The target is a bacterial PBP domain-containing protein.

Target sequence: MEVMKQNVRGNWLRIAALLSTAAMAGYASFAAIKNMAVVISAGSKLSDVPLADLVKMCKGTQKTWPDGKNFILVLKNPEAPEMRVAVQKLFGDASGDLKAAIAKLKESHLIVKIVGSDEDLLRTVEATPGAVGILDVYSINSSVKVLRVDGKLPFDMGYALKGN

Starting nanobody, numbered sequentially along its chain: EVQLVESGGGLVQAGGSLRLSCAASGSLLSAKGVGWYRQAPGKQRVVVASIFSRGMILYSNSVKGRFTISRDNAKNTVYLQMNSLKPEDTAVYYCWLAYDEENEYWGQGTQVTVSS

Co-folded model of the target and the binder:
Amino acid sequence: MEVMKQNVRGNWLRIAALLSTAAMAGYASFAAIKNMAVVISAGSKLSDVPLADLVKMCKGTQKTWPDGKNFILVLKNPEAPEMRVAVQKLFGDASGDLKAAIAKLKESHLIVKIVGSDEDLLRTVEATPGAVGILDVYSINSSVKVLRVDGKLPFDMGYALKGN
Amino acid sequence: EVQLVESGGGLVQAGGSLRLSCAASGSLLSAKGVGWYRQAPGKQRVVVASIFSRGMILYSNSVKGRFTISRDNAKNTVYLQMNSLKPEDTAVYYCWLAYDEENEYWGQGTQVTVSS
Repeated sequence: MEVMKQNVRGNWLRIAALLSTAAMAGYASFAAIKNMAVVISAGSKLSDVPLADLVKMCKGTQKTWPDGKNFILVLKNPEAPEMRVAVQKLFGDASGDLKAAIAKLKESHLIVKIVGSDEDLLRTVEATPGAVGILDVYSINSSVKVLRVDGKLPFDMGYALKGN
Repeated sequence: EVQLVESGGGLVQAGGSLRLSCAASGSLLSAKGVGWYRQAPGKQRVVVASIFSRGMILYSNSVKGRFTISRDNAKNTVYLQMNSLKPEDTAVYYCWLAYDEENEYWGQGTQVTVSS
């Protein structure tokens, strides 16, 4: 047997694995991004809240601010689609359903006020010591103060209450 | 269709001042938000200051107390007064205008360079 050494055919078919990545990137760019502002009374001395503390307060496991005032949560009605971002970020993935999330909050003995409009939210927060409201950033006015969340404001990179 | 034209950038020494202007071809009165962003070399564009339609003004921590945003609705112009400039303020500054989340407009940018 006079054997020619035979070249083994190479390994060619690793190329097909790179196809799918570009198609996935296109979908995220079309969604309108909501930035939800966290607002308190203009007379408050608070300027910042850790996201983790805000989550604890929204769960009822922390009932006071660092200044000792009682935490009171003011939310717009469950039908407002922009509230989905706040529910997802503050209550985890327990629901995108604001109504179910509010029911859970009331079971925890958290003081929750449900209002019908952005104007009612701003008025209630302005008038109520210890109240915090969450609303679309474009609806804020100068009657309230905007809290930083983990040191960030709406539109800051990495702002926590941002989504679709 | 809305055009934003920035001016007033340049080279300045640390501790100095500059005033940026942004002329808008569309109505500022109809805008939900107007403001200034900046982009430092190799970094992402970040917000510096914003005015919202109901009068709230927000500043980034890095500029609060040093920068002042204002507007003149009759001239359709947004301003940024920049005082006590630092080398960290070196960036291209962009004017921004939003009628809503889906109708945002940006200027071409003006360079601000702060030398130590």

All structures and binding effects described here are computed, not measured.

## Candidate 1: Leu58 to Ile

The Leu58 to Ile variant's predicted affinity for the target decreases sharply. In CDR2, leucine rests against target Val146, whereas isoleucine meets Leu153. Binder Arg54 gains a hydrogen bond to the backbone of target Ser139, but binder Val47 loses target Phe155 and binder Tyr59 loses its backbone hydrogen bond to target Arg148. Branching nearer the backbone may unsettle this stretch.

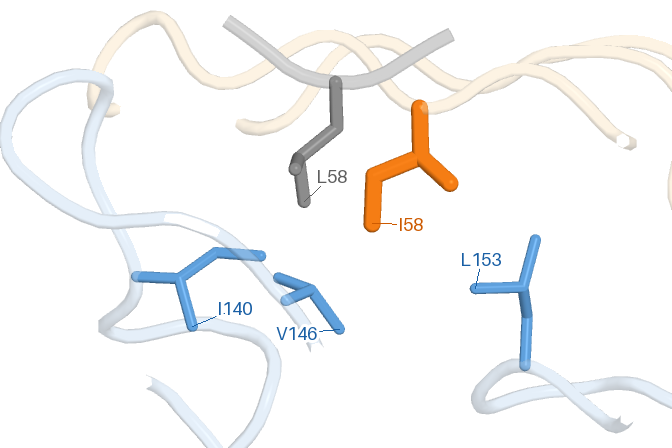
Leu58 to Ile beside Ile140, Val146 and Leu153, with the old side chain gray, the new one orange and target residues blue. Dashes in these pictures mark polar contacts in a single prediction; the text counts only contacts that most of the models share.

## Candidate 2: Lys32 to Val

In a phrase, the prediction for Lys32 to Val is much worse. This CDR1 lysine lies against target Tyr138, and with valine no reliable binding arrangement emerges. Valine is probably too short to replace the long lysine chain along the ring.

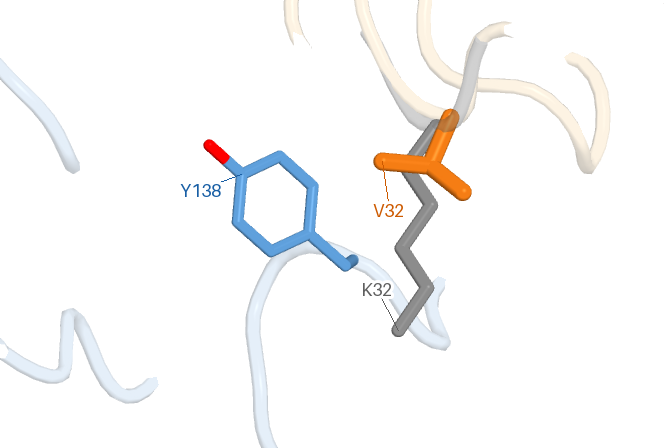
Lys32 to Val near target Tyr138, with the variant laid onto the earlier design's pose.

## Candidate 3: Glu101 to Asn

The Glu101 to Asn variant is predicted to be far less able to bind. The CDR3 glutamate touches target Tyr138 and forms a salt bridge with target Lys34, though it also lies near the like-charged Asp136. Asparagine touches Ile33 and Tyr138 but gives up the bridge, which may explain the decline. Binder Val47 also loses target Phe155.

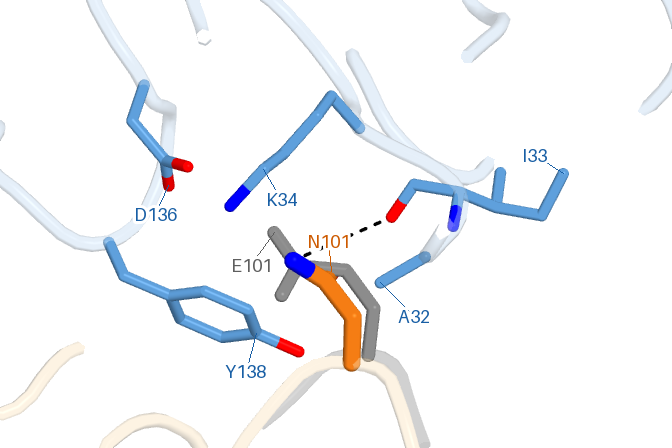
Glu101 to Asn near target Ile33, Lys34, Asp136 and Tyr138, with the old binder laid onto the new pose.

## Candidate 4: Arg54 to Asn

With Arg54 to Asn introduced, the modelled affinity falls steeply. The CDR2 arginine forms a salt bridge with target Glu119 and leans on Asn141. The asparagine variant cannot be placed on the target with confidence, so the cause remains uncertain.

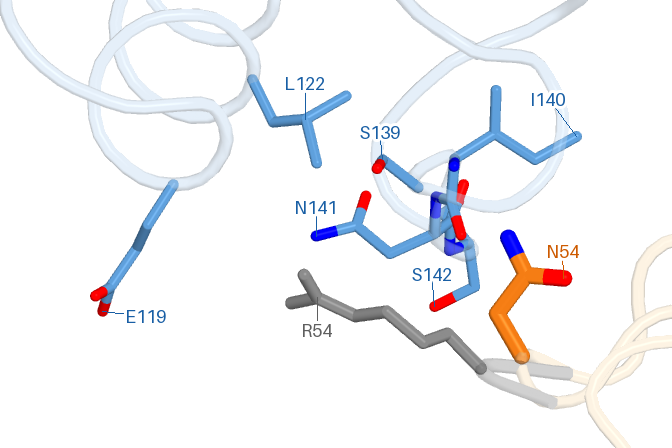
Arg54 to Asn near target Glu119, Asn141 and Ser142.

## Candidate 5: Arg54 to Gly

Modelled next is Arg54 to Gly, which appears to enhance binding. Arginine's contacts with target Glu119 and Asn141 give way to a backbone-to-backbone hydrogen bond with target Ser142. The salt bridge is thus dispensable, and glycine may permit a close approach that arginine and asparagine do not. This candidate becomes the incumbent, the design on which further substitutions are made.

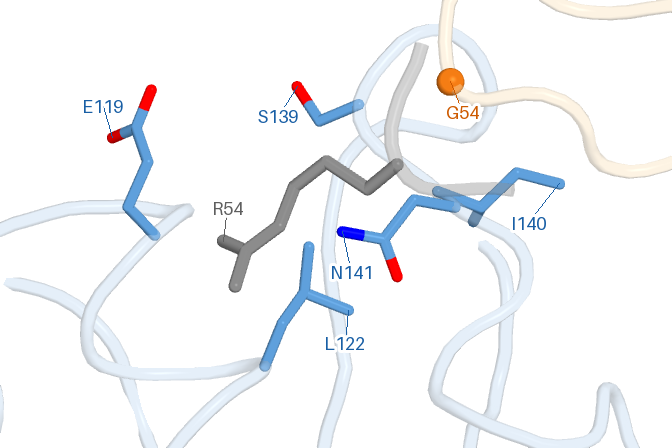
Arg54 to Gly near target Glu119, Ser139, Ile140 and Asn141.

## Candidate 6: Glu101 to Gln

The Glu101 to Gln variant's computed affinity decreases greatly. Glutamine still touches target Lys34 and Tyr138, and it hydrogen-bonds to Asp136 and the backbone of Asn35. Binder Glu104 also gains a hydrogen bond to target Tyr138. Yet both neutral amides tried here fare badly, suggesting that the salt bridge to Lys34 outweighs these new bonds.

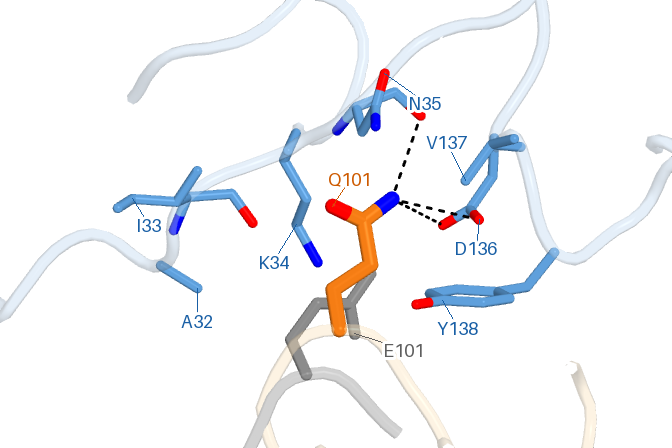
Glu101 to Gln near target Lys34, Asn35, Asp136 and Tyr138.

## Candidate 7: Phe52 to Ala

The computed verdict on Phe52 to Ala is far worse. This CDR2 ring sits among target Val137, Tyr138, Ile140 and Phe155, and without it the model finds no convincing complex. A methyl group presumably leaves most of this hydrophobic patch uncovered.

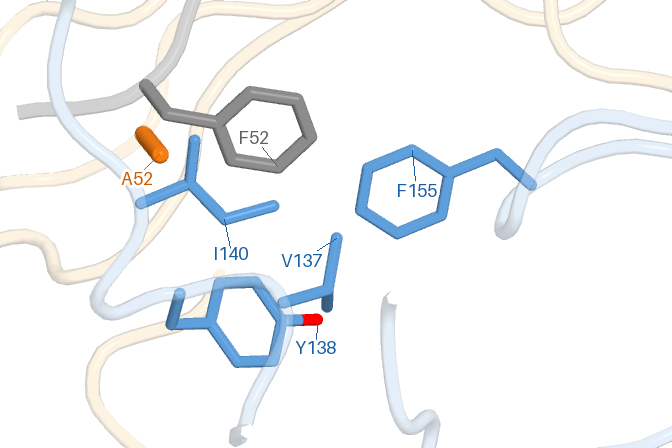
Phe52 to Ala near target Val137, Tyr138, Ile140 and Phe155.

## Candidate 8: Tyr59 to Lys

Tyr59 to Lys is expected to leave the nanobody less able to bind. The backbone hydrogen bond from this CDR2 position to target Arg148 survives, but binder Val47 loses target Phe155 and binder Trp96 loses target Tyr138. Neither side chain touches the target, so any effect of the added charge is probably indirect.

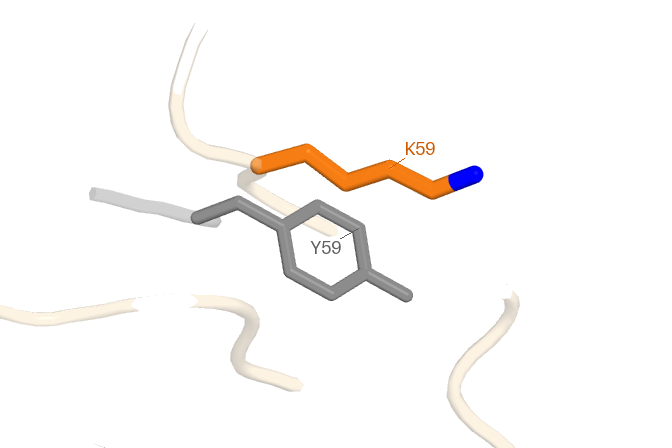
Tyr59 to Lys, with no target residue close enough to draw.

## Candidate 9: Met56 to Ala

With Met56 to Ala introduced, the predicted affinity rises. In CDR2, methionine contacts target Ile140, Asn141 and Val146, and alanine keeps the first two. The contacts alone do not explain the gain, though a smaller side chain may let the loop settle more comfortably. This candidate, which retains Gly54, becomes the incumbent.

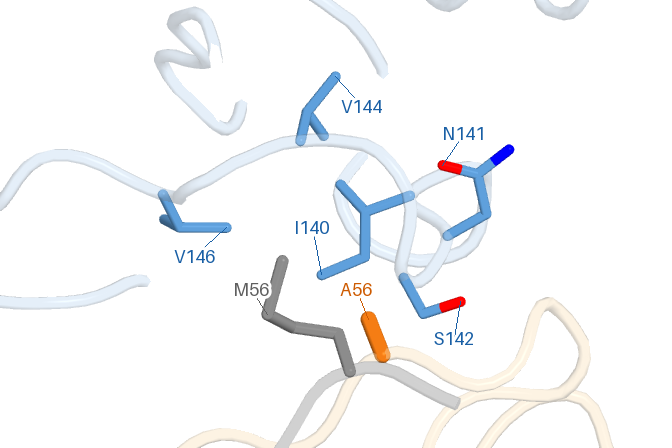
Met56 to Ala near target Ile140, Asn141 and Val146.

## Candidate 10: Ala98 to Met

In the model, Ala98 to Met appears to impair binding severely. The CDR3 alanine fits against target Tyr138, while the methionine variant has no dependable placement. There may be room for little more than a methyl group beside that ring.

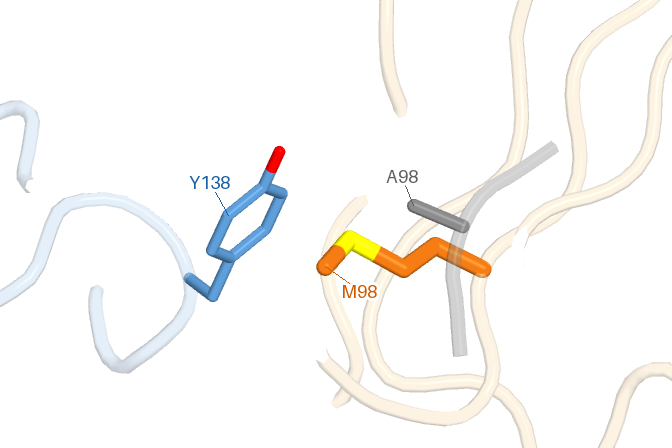
Ala98 to Met beside target Tyr138.

## Candidate 11: Val34 to Ala

The Val34 to Ala variant's predicted affinity is roughly maintained. Neither residue makes lasting contact with the target from this CDR1 position, which plausibly explains the indifference. The incumbent keeps valine.

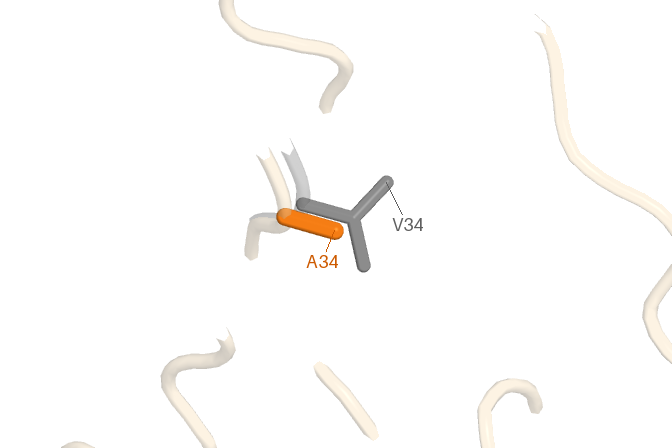
Binder Val34 to Ala, with no target residue near enough to show.

## Candidate 12: Phe52 to Leu

In a word, the prediction for Phe52 to Leu is worse. Leucine retains target Val137, Ile140 and Phe155 but misses Tyr138, and the binder shifts. Binder Leu58 picks up target Phe155, while binder Trp96, Glu101 and Glu102 lose their packing against target Tyr138, Lys34 and Ala32, respectively. Leucine does less harm than alanine, but spanning the whole patch seems to take the larger ring.

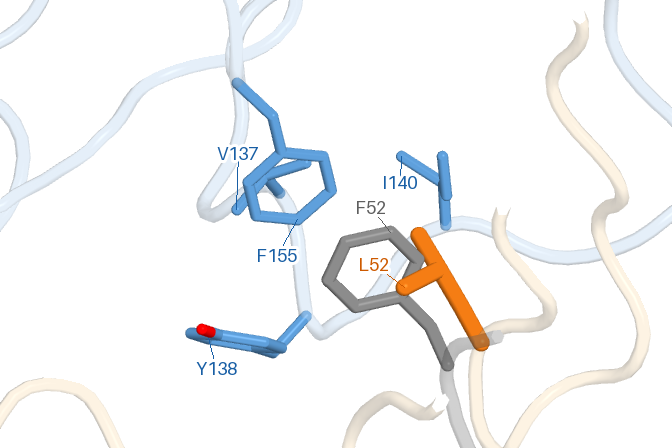
Phe52 to Leu near target Val137, Tyr138, Ile140 and Phe155.

## Candidate 13: Ala56 to Phe

The Ala56 to Phe variant is predicted to be much less able to bind. Alanine nestles against target Ile140 and Asn141, whereas phenylalanine yields no credible docked structure. With alanine ahead of methionine and phenylalanine far behind, this site appears to be cramped.

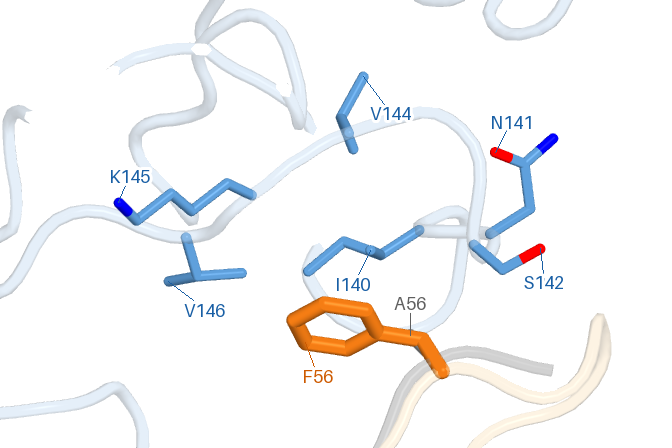
Ala56 to Phe near target Ile140, Asn141, Val144 and Val146.

## Candidate 14: Glu104 to Gln

With Glu104 to Gln introduced, the computed affinity holds about steady. This CDR3 glutamate has no persistent partner on the target, and glutamine only grazes target Tyr138. Unlike the charge at binder position 101, this one seems to matter little. The incumbent stands.

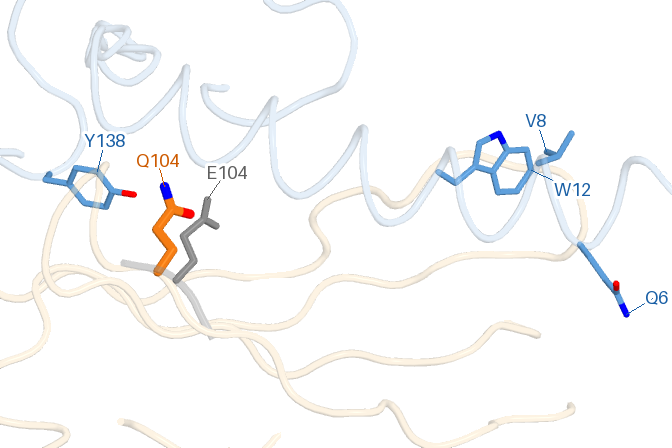
Glu104 to Gln near target Gln6, Val8, Trp12 and Tyr138.

## Candidate 15: Tyr59 to Ile

As modelled, Tyr59 to Ile appears to leave binding essentially unaffected. The hydrogen bond to target Arg148 persists, as it comes from the backbone. Since isoleucine is tolerated and lysine is not, the position may prefer an uncharged side chain without needing a ring. The incumbent keeps tyrosine.

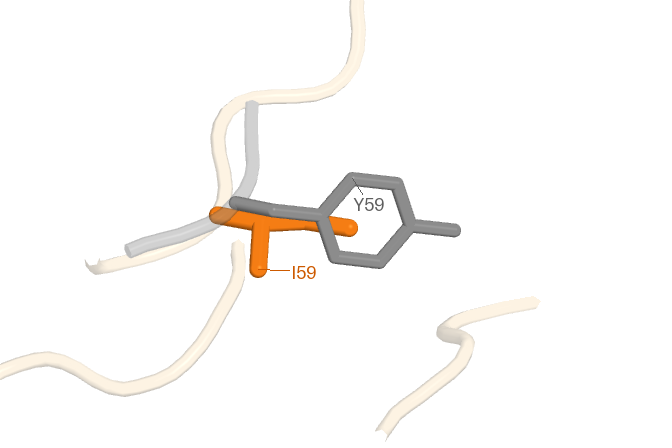
Tyr59 to Ile, with no target residue within drawing range.

## Candidate 16: Glu104 to Val

The Glu104 to Val variant's predicted affinity decreases. Where glutamate has no steady contact, valine meets target Met4. The binder shifts, and its Trp96 and Glu102 lose target Tyr138 and Ala32, respectively. Because glutamine is tolerated, valine's branched, hydrophobic character is a likelier cause than the lost charge.

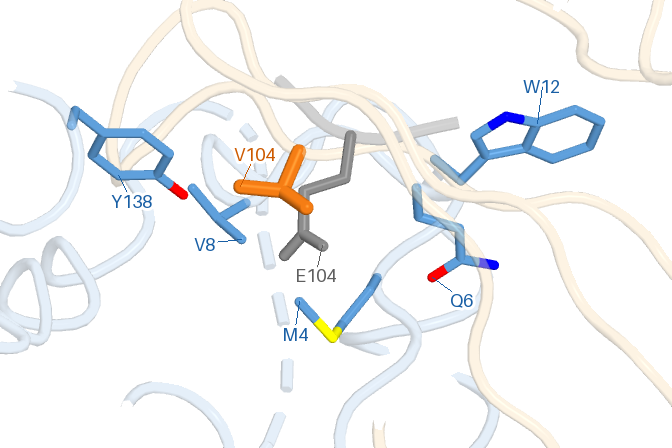
Glu104 to Val near target Met4, Gln6, Trp12 and Tyr138.

## The resulting design

The best design overall is candidate 9, which combines Arg54 to Gly with Met56 to Ala. It is predicted to bind far better than the starting nanobody, with a confidently modelled interface.

Final sequence: EVQLVESGGGLVQAGGSLRLSCAASGSLLSAKGVGWYRQAPGKQRVVVASIFSGGAILYSNSVKGRFTISRDNAKNTVYLQMNSLKPEDTAVYYCWLAYDEENEYWGQGTQVTVSS

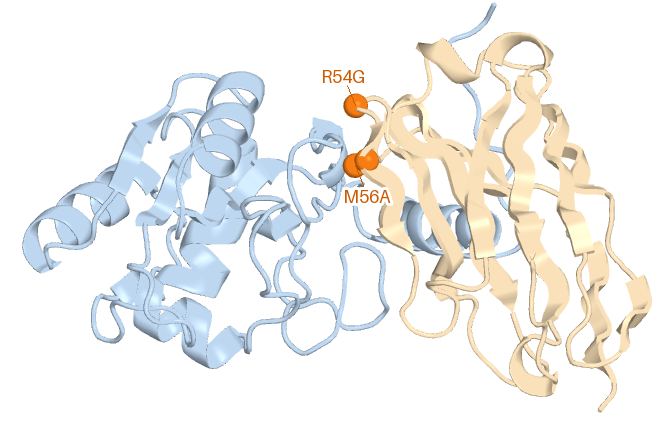
The final complex, with the target pale blue, the binder pale orange and the changed side chains as orange spheres.

The predictions favor a binder that covers the target's hydrophobic patch of Val137, Tyr138, Ile140 and Phe155 with an aromatic ring at binder position 52. Binder Lys32, Trp96 and a small Ala98 also surround target Tyr138, while Trp96 and framework Val47 meet target Phe155. A negative charge at binder position 101 is preferred for pairing with target Lys34, even with Asp136 nearby.

In CDR2, the predictions favor glycine at 54 and alanine at 56, close to the target's loop from Ile140 to Ser142, and leucine at 58 against target Ile140 and Val146. Target Arg148 is held by binder Asn61 and the backbone of position 59, where tyrosine or isoleucine serves. The changes they disfavor are bulk at binder positions 56 and 98, smaller side chains at 52, neutral amides at 101, asparagine at 54, lysine at 59, and the beta-branched residues tried at 32, 58 and 104.